A binder for this site had to solve two chemical problems at once: cover greasy isoleucine and phenylalanine side chains on a stretch of β-strands, and supply hydrogen bonds to a neighbouring loop of glutamines and tyrosines. The target was a DUF6916 domain-containing protein from Bacteroidota, possibly one domain of it, and the binder was an antibody Fv.

Target: MDITLLSADNFNSLLNAVFTIKFSEEIQLDAELISVTEFNSYSPLQRTPFSLVFRTQQKNEYYQQGIFTVIHPEEGNLELFLTPLGFDEAGMKYEAVFS

Starting design: VH: QVQLQQSDAELVKPGASVKISCKASGYDFTRYAMHWVKQKPEQGLEWIGYIIPFYGAAKYNEKFKGKATLTADKSSSTAYMQLNSLTSEDSAVYFCKMGSAYYWGQGTTLTVSS VL: DIVMTQSQKFMSTSLGNRVSVTCKASQNIGIMLAWFQQKPGQSPKTLIYSASTRFSGVPDRFTGSGSGTDFTLTINNVQSEDLAEYFCQQDYNTPYTFGGGTKLEIK

All structures and binding effects here were model predictions, and experiments might show otherwise. H: and L: mark the binder's heavy and light chains, numbered sequentially, and unprefixed residues belong to the target. Each design was compared with its parent, the best design up to that point.

## Design 1: L:Ser50

In CDR-L2, L:serine 50 was changed to glutamine. The serine had rested against Tyr62 and hydrogen-bonded to it. Computed binding went up, and this became the parent. Glutamine still lay against Tyr62 but now bonded to its backbone, which the longer side chain probably reached more easily.

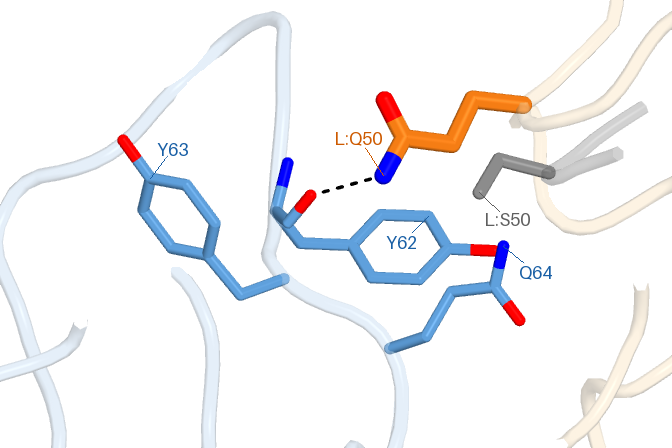
L:serine 50 to glutamine beside Tyr62, Tyr63 and Gln64, with the old side chain gray, the new one orange and the target blue. Throughout, dashed lines are the polar contacts of just the one model drawn; some don't hold up in repeat predictions, and the text doesn't count them.

## Design 2: H:Gly99

H:glycine 99, a CDR-H3 residue that only grazed Gln64, went to asparagine. The design ranked far higher, and the swap was kept. Asparagine hydrogen-bonded to the Gln65 backbone, while Gln64 traded its bond with the H:Ala101 backbone for bonds with L:Gln50 and L:Asp91. The added amide seemed to organize a better polar network around the loop.

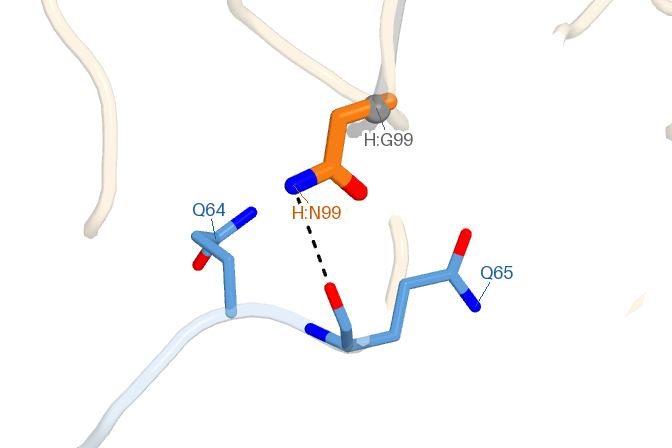
H:glycine 99 to asparagine near Gln64 and Gln65.

## Design 3: L:Tyr92

L:tyrosine 92 to phenylalanine removed a hydroxyl from a CDR-L3 residue that brushed Leu85. Computed binding held steady, and the parent stayed. Phenylalanine only skimmed Leu85 and Gly86, so the hydroxyl had apparently contributed little.

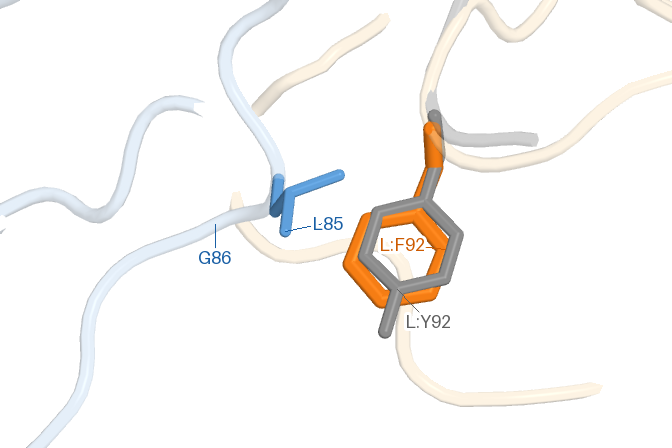
L:tyrosine 92 to phenylalanine near Leu85 and Gly86.

## Design 4: H:Tyr55

In CDR-H2, H:tyrosine 55 became proline. The tyrosine had lain against Ile3, Ile67, Leu80 and Phe81 and hydrogen-bonded to the backbone of Glu79 and Phe81. The swap was predicted to weaken binding severely, and the complex could not be modelled reliably. Proline offered neither an aromatic ring nor a hydroxyl, and may also have bent the loop.

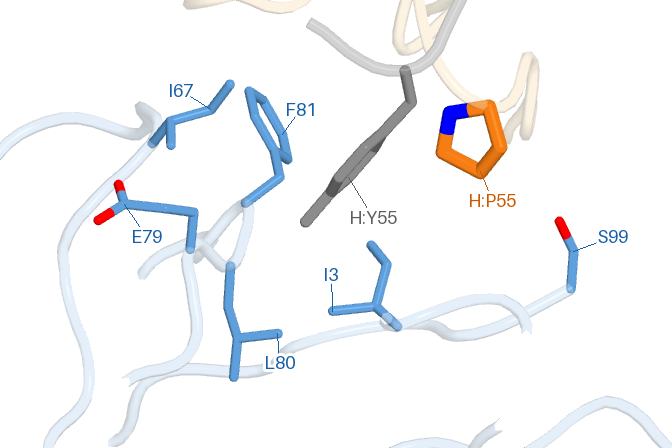
H:tyrosine 55 to proline with Ile3, Ile67, Glu79, Leu80 and Phe81.

## Design 5: H:Phe54

Next door, H:phenylalanine 54, which leaned on Ile67 and Glu79, was changed to arginine. The design ranked about level with the parent and was not adopted. Arginine touched Ile67 and formed a salt bridge with Glu79, but H:Arg31 lost its own bridge to Glu79 and its packing on Ile67. One arginine had seemingly just taken over from another.

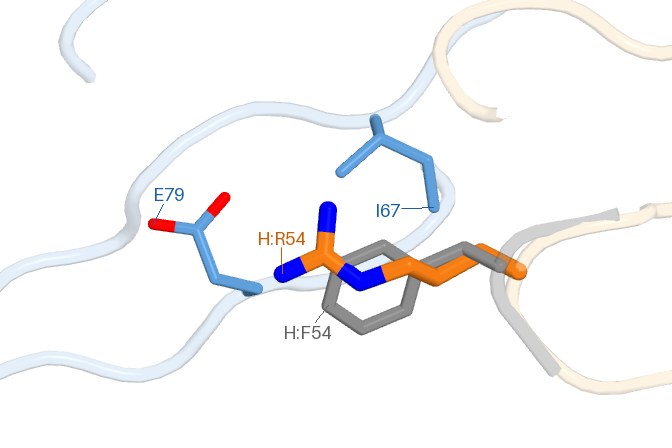
H:phenylalanine 54 to arginine beside Ile67 and Glu79.

## Design 6: H:His35

H:histidine 35 to asparagine altered a CDR-H1 residue that hydrogen-bonded to Gln65. Computed binding fell sharply. Asparagine hardly reached Gln65, and although L:Tyr96 picked up a bond there, Gln64 lost its contacts with H:Ser100, L:Tyr49 and L:Gln50. Histidine's reach probably helped seat the whole loop.

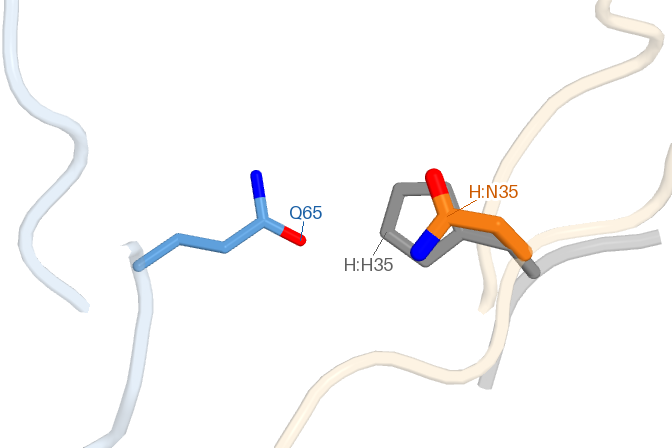
H:histidine 35 to asparagine near Gln65.

## Design 7: L:Tyr92

L:tyrosine 92, still in light contact with Leu85, went to histidine. Predicted binding was essentially unchanged, so tyrosine remained. Histidine gained a hydrogen bond to the Leu85 backbone, but at the rim of an interface such a bond may merely replace one to water.

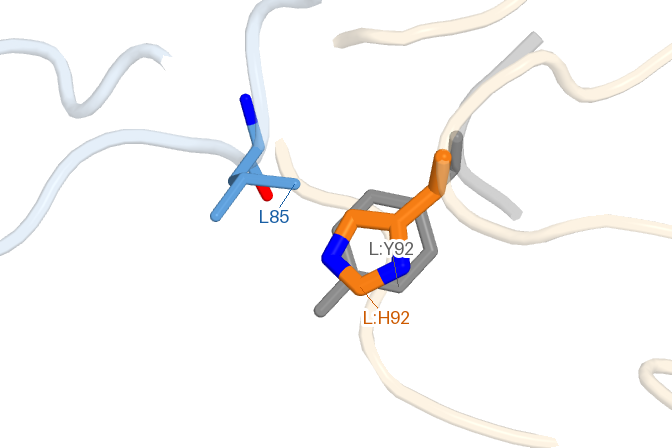
L:tyrosine 92 to histidine near Leu85.

## Design 8: H:Tyr50

The swap was H:tyrosine 50 to leucine, at a CDR-H2 position that pressed on Phe81. It was predicted to impair binding greatly. Leucine left Phe81 and only grazed Gln65. H:Asn99 gained packing on Gln65, while L:Asp91 lost its bond to Gln64. A shorter aliphatic side chain apparently could not stand in for the ring against Phe81.

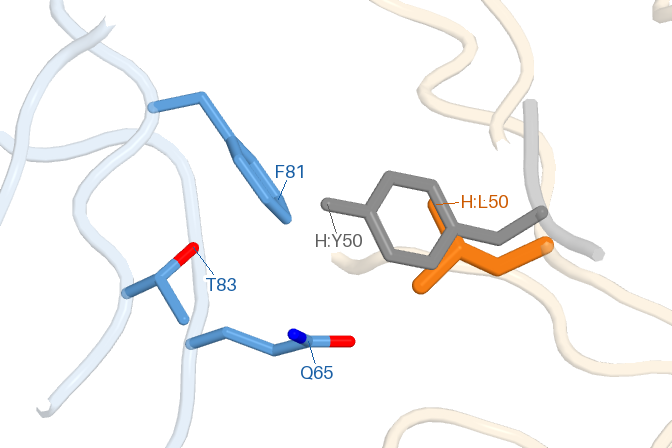
H:tyrosine 50 to leucine with Gln65, Phe81 and Thr83.

## Design 9: H:Tyr50, L:Tyr49 and L:Tyr92

Three swaps came together: H:tyrosine 50 to arginine, L:tyrosine 49 to phenylalanine and L:tyrosine 92 to glutamine. The old residues had respectively packed against Phe81, packed against Gln64 and brushed Leu85. The design ranked far lower and gave no dependable pose. Losing the ring beside Phe81 was a plausible cause, given design 8, but no swap was isolated.

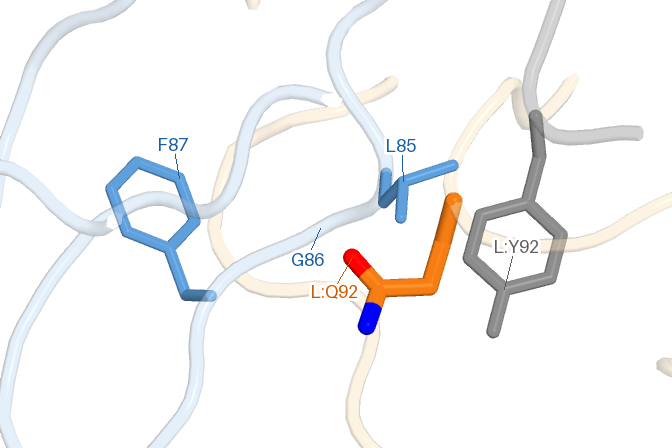
L:tyrosine 92 to glutamine near Leu85, Gly86 and Phe87.

## Design 10: H:Tyr55

H:tyrosine 55 to glutamate replaced the residue spanning Ile3, Ile67 and the Glu79–Phe81 strand. Computed binding went down. Glutamate kept only a faint contact with Phe81, and a carboxylate was probably a poor match for this mostly nonpolar patch.

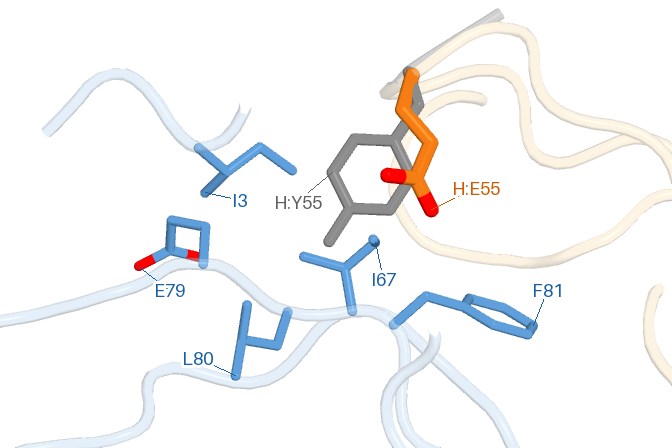
H:tyrosine 55 to glutamate with Ile3, Ile67, Glu79, Leu80 and Phe81.

## Design 11: H:Ser100

In CDR-H3, H:serine 100, which hydrogen-bonded to Gln64, became lysine. A large drop in computed binding followed. Lysine scarcely met Gln64 or Gln65, and both L:Tyr49 and L:Gln50 lost hold of Gln64. Its long, positively charged side chain may have unsettled the loop's polar network.

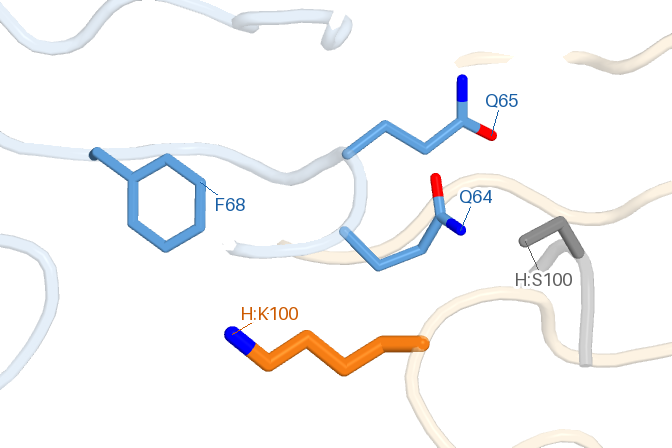
H:serine 100 to lysine near Gln64, Gln65 and Phe68, with the old binder laid onto the new pose.

## Design 12: H:Tyr55

H:tyrosine 55 to serine kept a hydroxyl but removed the ring that lay on Ile3, Ile67, Leu80 and Phe81. The design ranked much lower. Serine made no stable contact with the target, suggesting that the ring both covered the patch and carried the hydroxyl out to the strand's backbone.

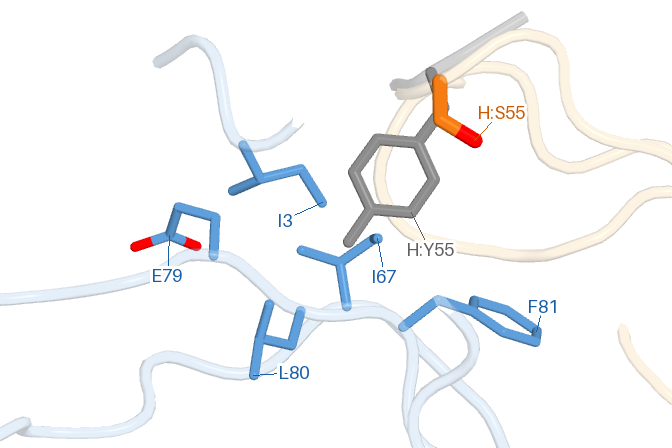
H:tyrosine 55 to serine with Ile3, Ile67, Glu79, Leu80 and Phe81.

## Design 13: H:Ile52

H:isoleucine 52, which sat against Phe81 from CDR-H2, was changed to its isomer leucine. This was predicted to weaken binding drastically, and no reliable pose emerged. The contacts did not explain so large an effect, though moving the side chain's branch might have spoiled a close fit.

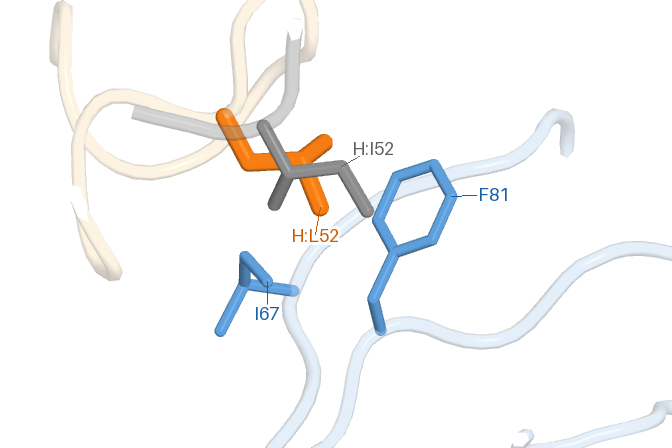
H:isoleucine 52 to leucine near Ile67 and Phe81.

## Design 14: H:Ala33, H:Tyr50 and H:Ala101

This design combined H:alanine 33 to phenylalanine, H:tyrosine 50 to leucine and H:alanine 101 to glutamine. The first two old residues had flanked Phe81, and the third had grazed Gln64. Computed binding dropped steeply, leaving the pose uncertain. The leucine had already been costly alone, so little could be inferred about the other two swaps.

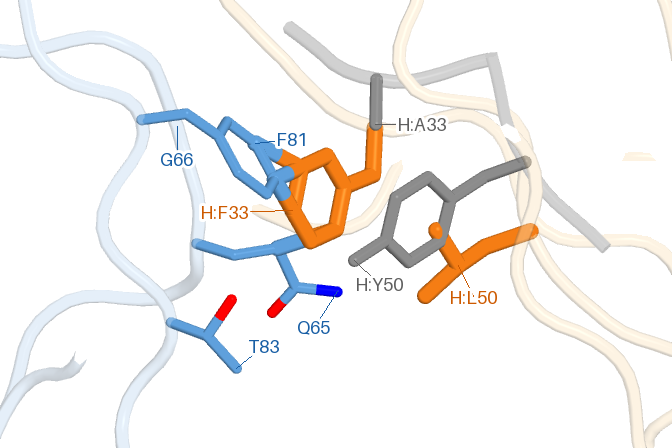
H:alanine 33 to phenylalanine and H:tyrosine 50 to leucine with Gln65, Gly66, Phe81 and Thr83.

## Design 15: H:Phe54, H:Ser100 and L:Ser52

Here H:phenylalanine 54 went to tyrosine, H:serine 100 to glutamate and L:serine 52 to threonine. The phenylalanine had touched Ile67 and Glu79, H:Ser100 had bonded to Gln64, and L:Ser52 had made no lasting contact. The set was predicted to improve binding and became the parent.

Tyrosine kept the ring's contacts, and threonine stayed clear of the target. Glutamate lay along Gln64 and Gln65 and hydrogen-bonded to the Gln65 backbone. H:Asn99 also gained packing on Gln65, while L:Asp91 lost its bond to Gln64. The changes centred on the glutamate, but credit could not be assigned to one swap.

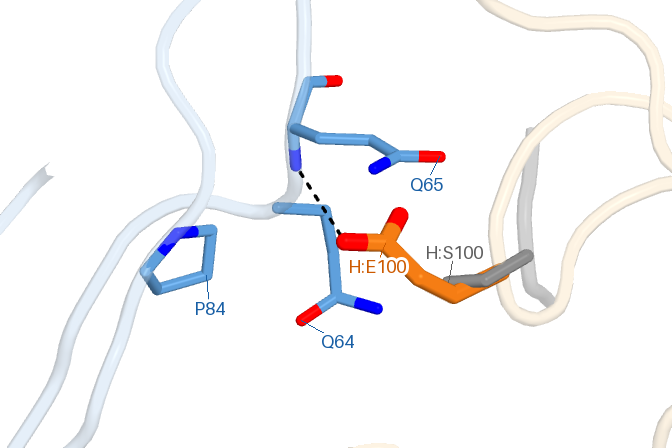
H:serine 100 to glutamate with Gln64, Gln65 and Pro84.

## Design 16: H:Asn99

H:asparagine 99, which touched Gln65 and bonded to its backbone, became leucine. The design ranked lower. Leucine packed against both glutamines but lacked that bond. H:Glu100 also let go of Gln65, and H:Tyr102 of Gln64. Contacts regained between H:Ile52 and Ile67 and between L:Asp91 and Gln64 did not compensate, so the position seemed to need a polar group more than bulk.

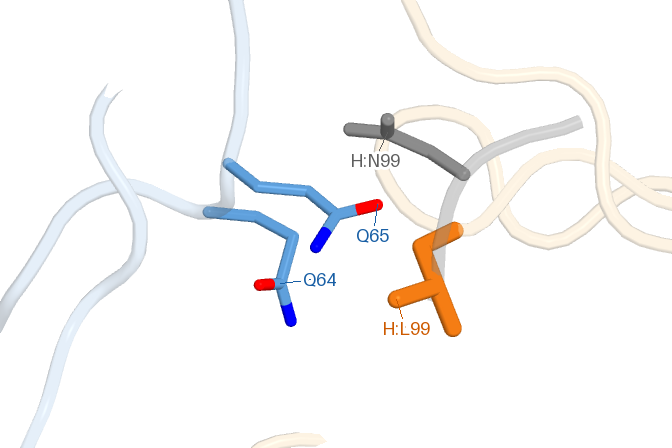
H:asparagine 99 to leucine beside Gln64 and Gln65.

## What the predictions favored

Design 15 was the best overall. It carried L:Gln50, L:Thr52, H:Tyr54, H:Asn99 and H:Glu100, ranked far above the start and had a confidently predicted interface.

Final design: VH: QVQLQQSDAELVKPGASVKISCKASGYDFTRYAMHWVKQKPEQGLEWIGYIIPYYGAAKYNEKFKGKATLTADKSSSTAYMQLNSLTSEDSAVYFCKMNEAYYWGQGTTLTVSS VL: DIVMTQSQKFMSTSLGNRVSVTCKASQNIGIMLAWFQQKPGQSPKTLIYQATTRFSGVPDRFTGSGSGTDFTLTINNVQSEDLAEYFCQQDYNTPYTFGGGTKLEIK

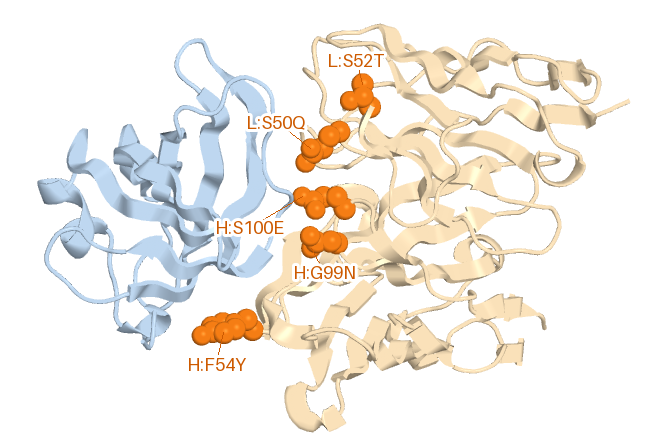
The final complex, with the target pale blue, the binder pale orange and side chains that differ from the start as orange spheres.

On the strands, the predictions favored keeping H:Tyr55, whose ring covered nonpolar residues while it bonded to exposed backbone, and H:Tyr50 and H:Ile52 against Phe81. H:Arg31 held Ile67 and Glu79, and a second arginine there added nothing. The rim position L:92 tolerated different rings without gain.

At the Tyr62–Gln65 loop, they favored polar side chains that reached their hydrogen-bond partners, especially backbone atoms: H:His35, H:Asn99, L:Gln50 and, as part of a combination, H:Glu100. The things to avoid were losing the rings around Phe81, reshaping H:Ile52, shortening H:His35, and placing leucine at H:99 or lysine at H:100.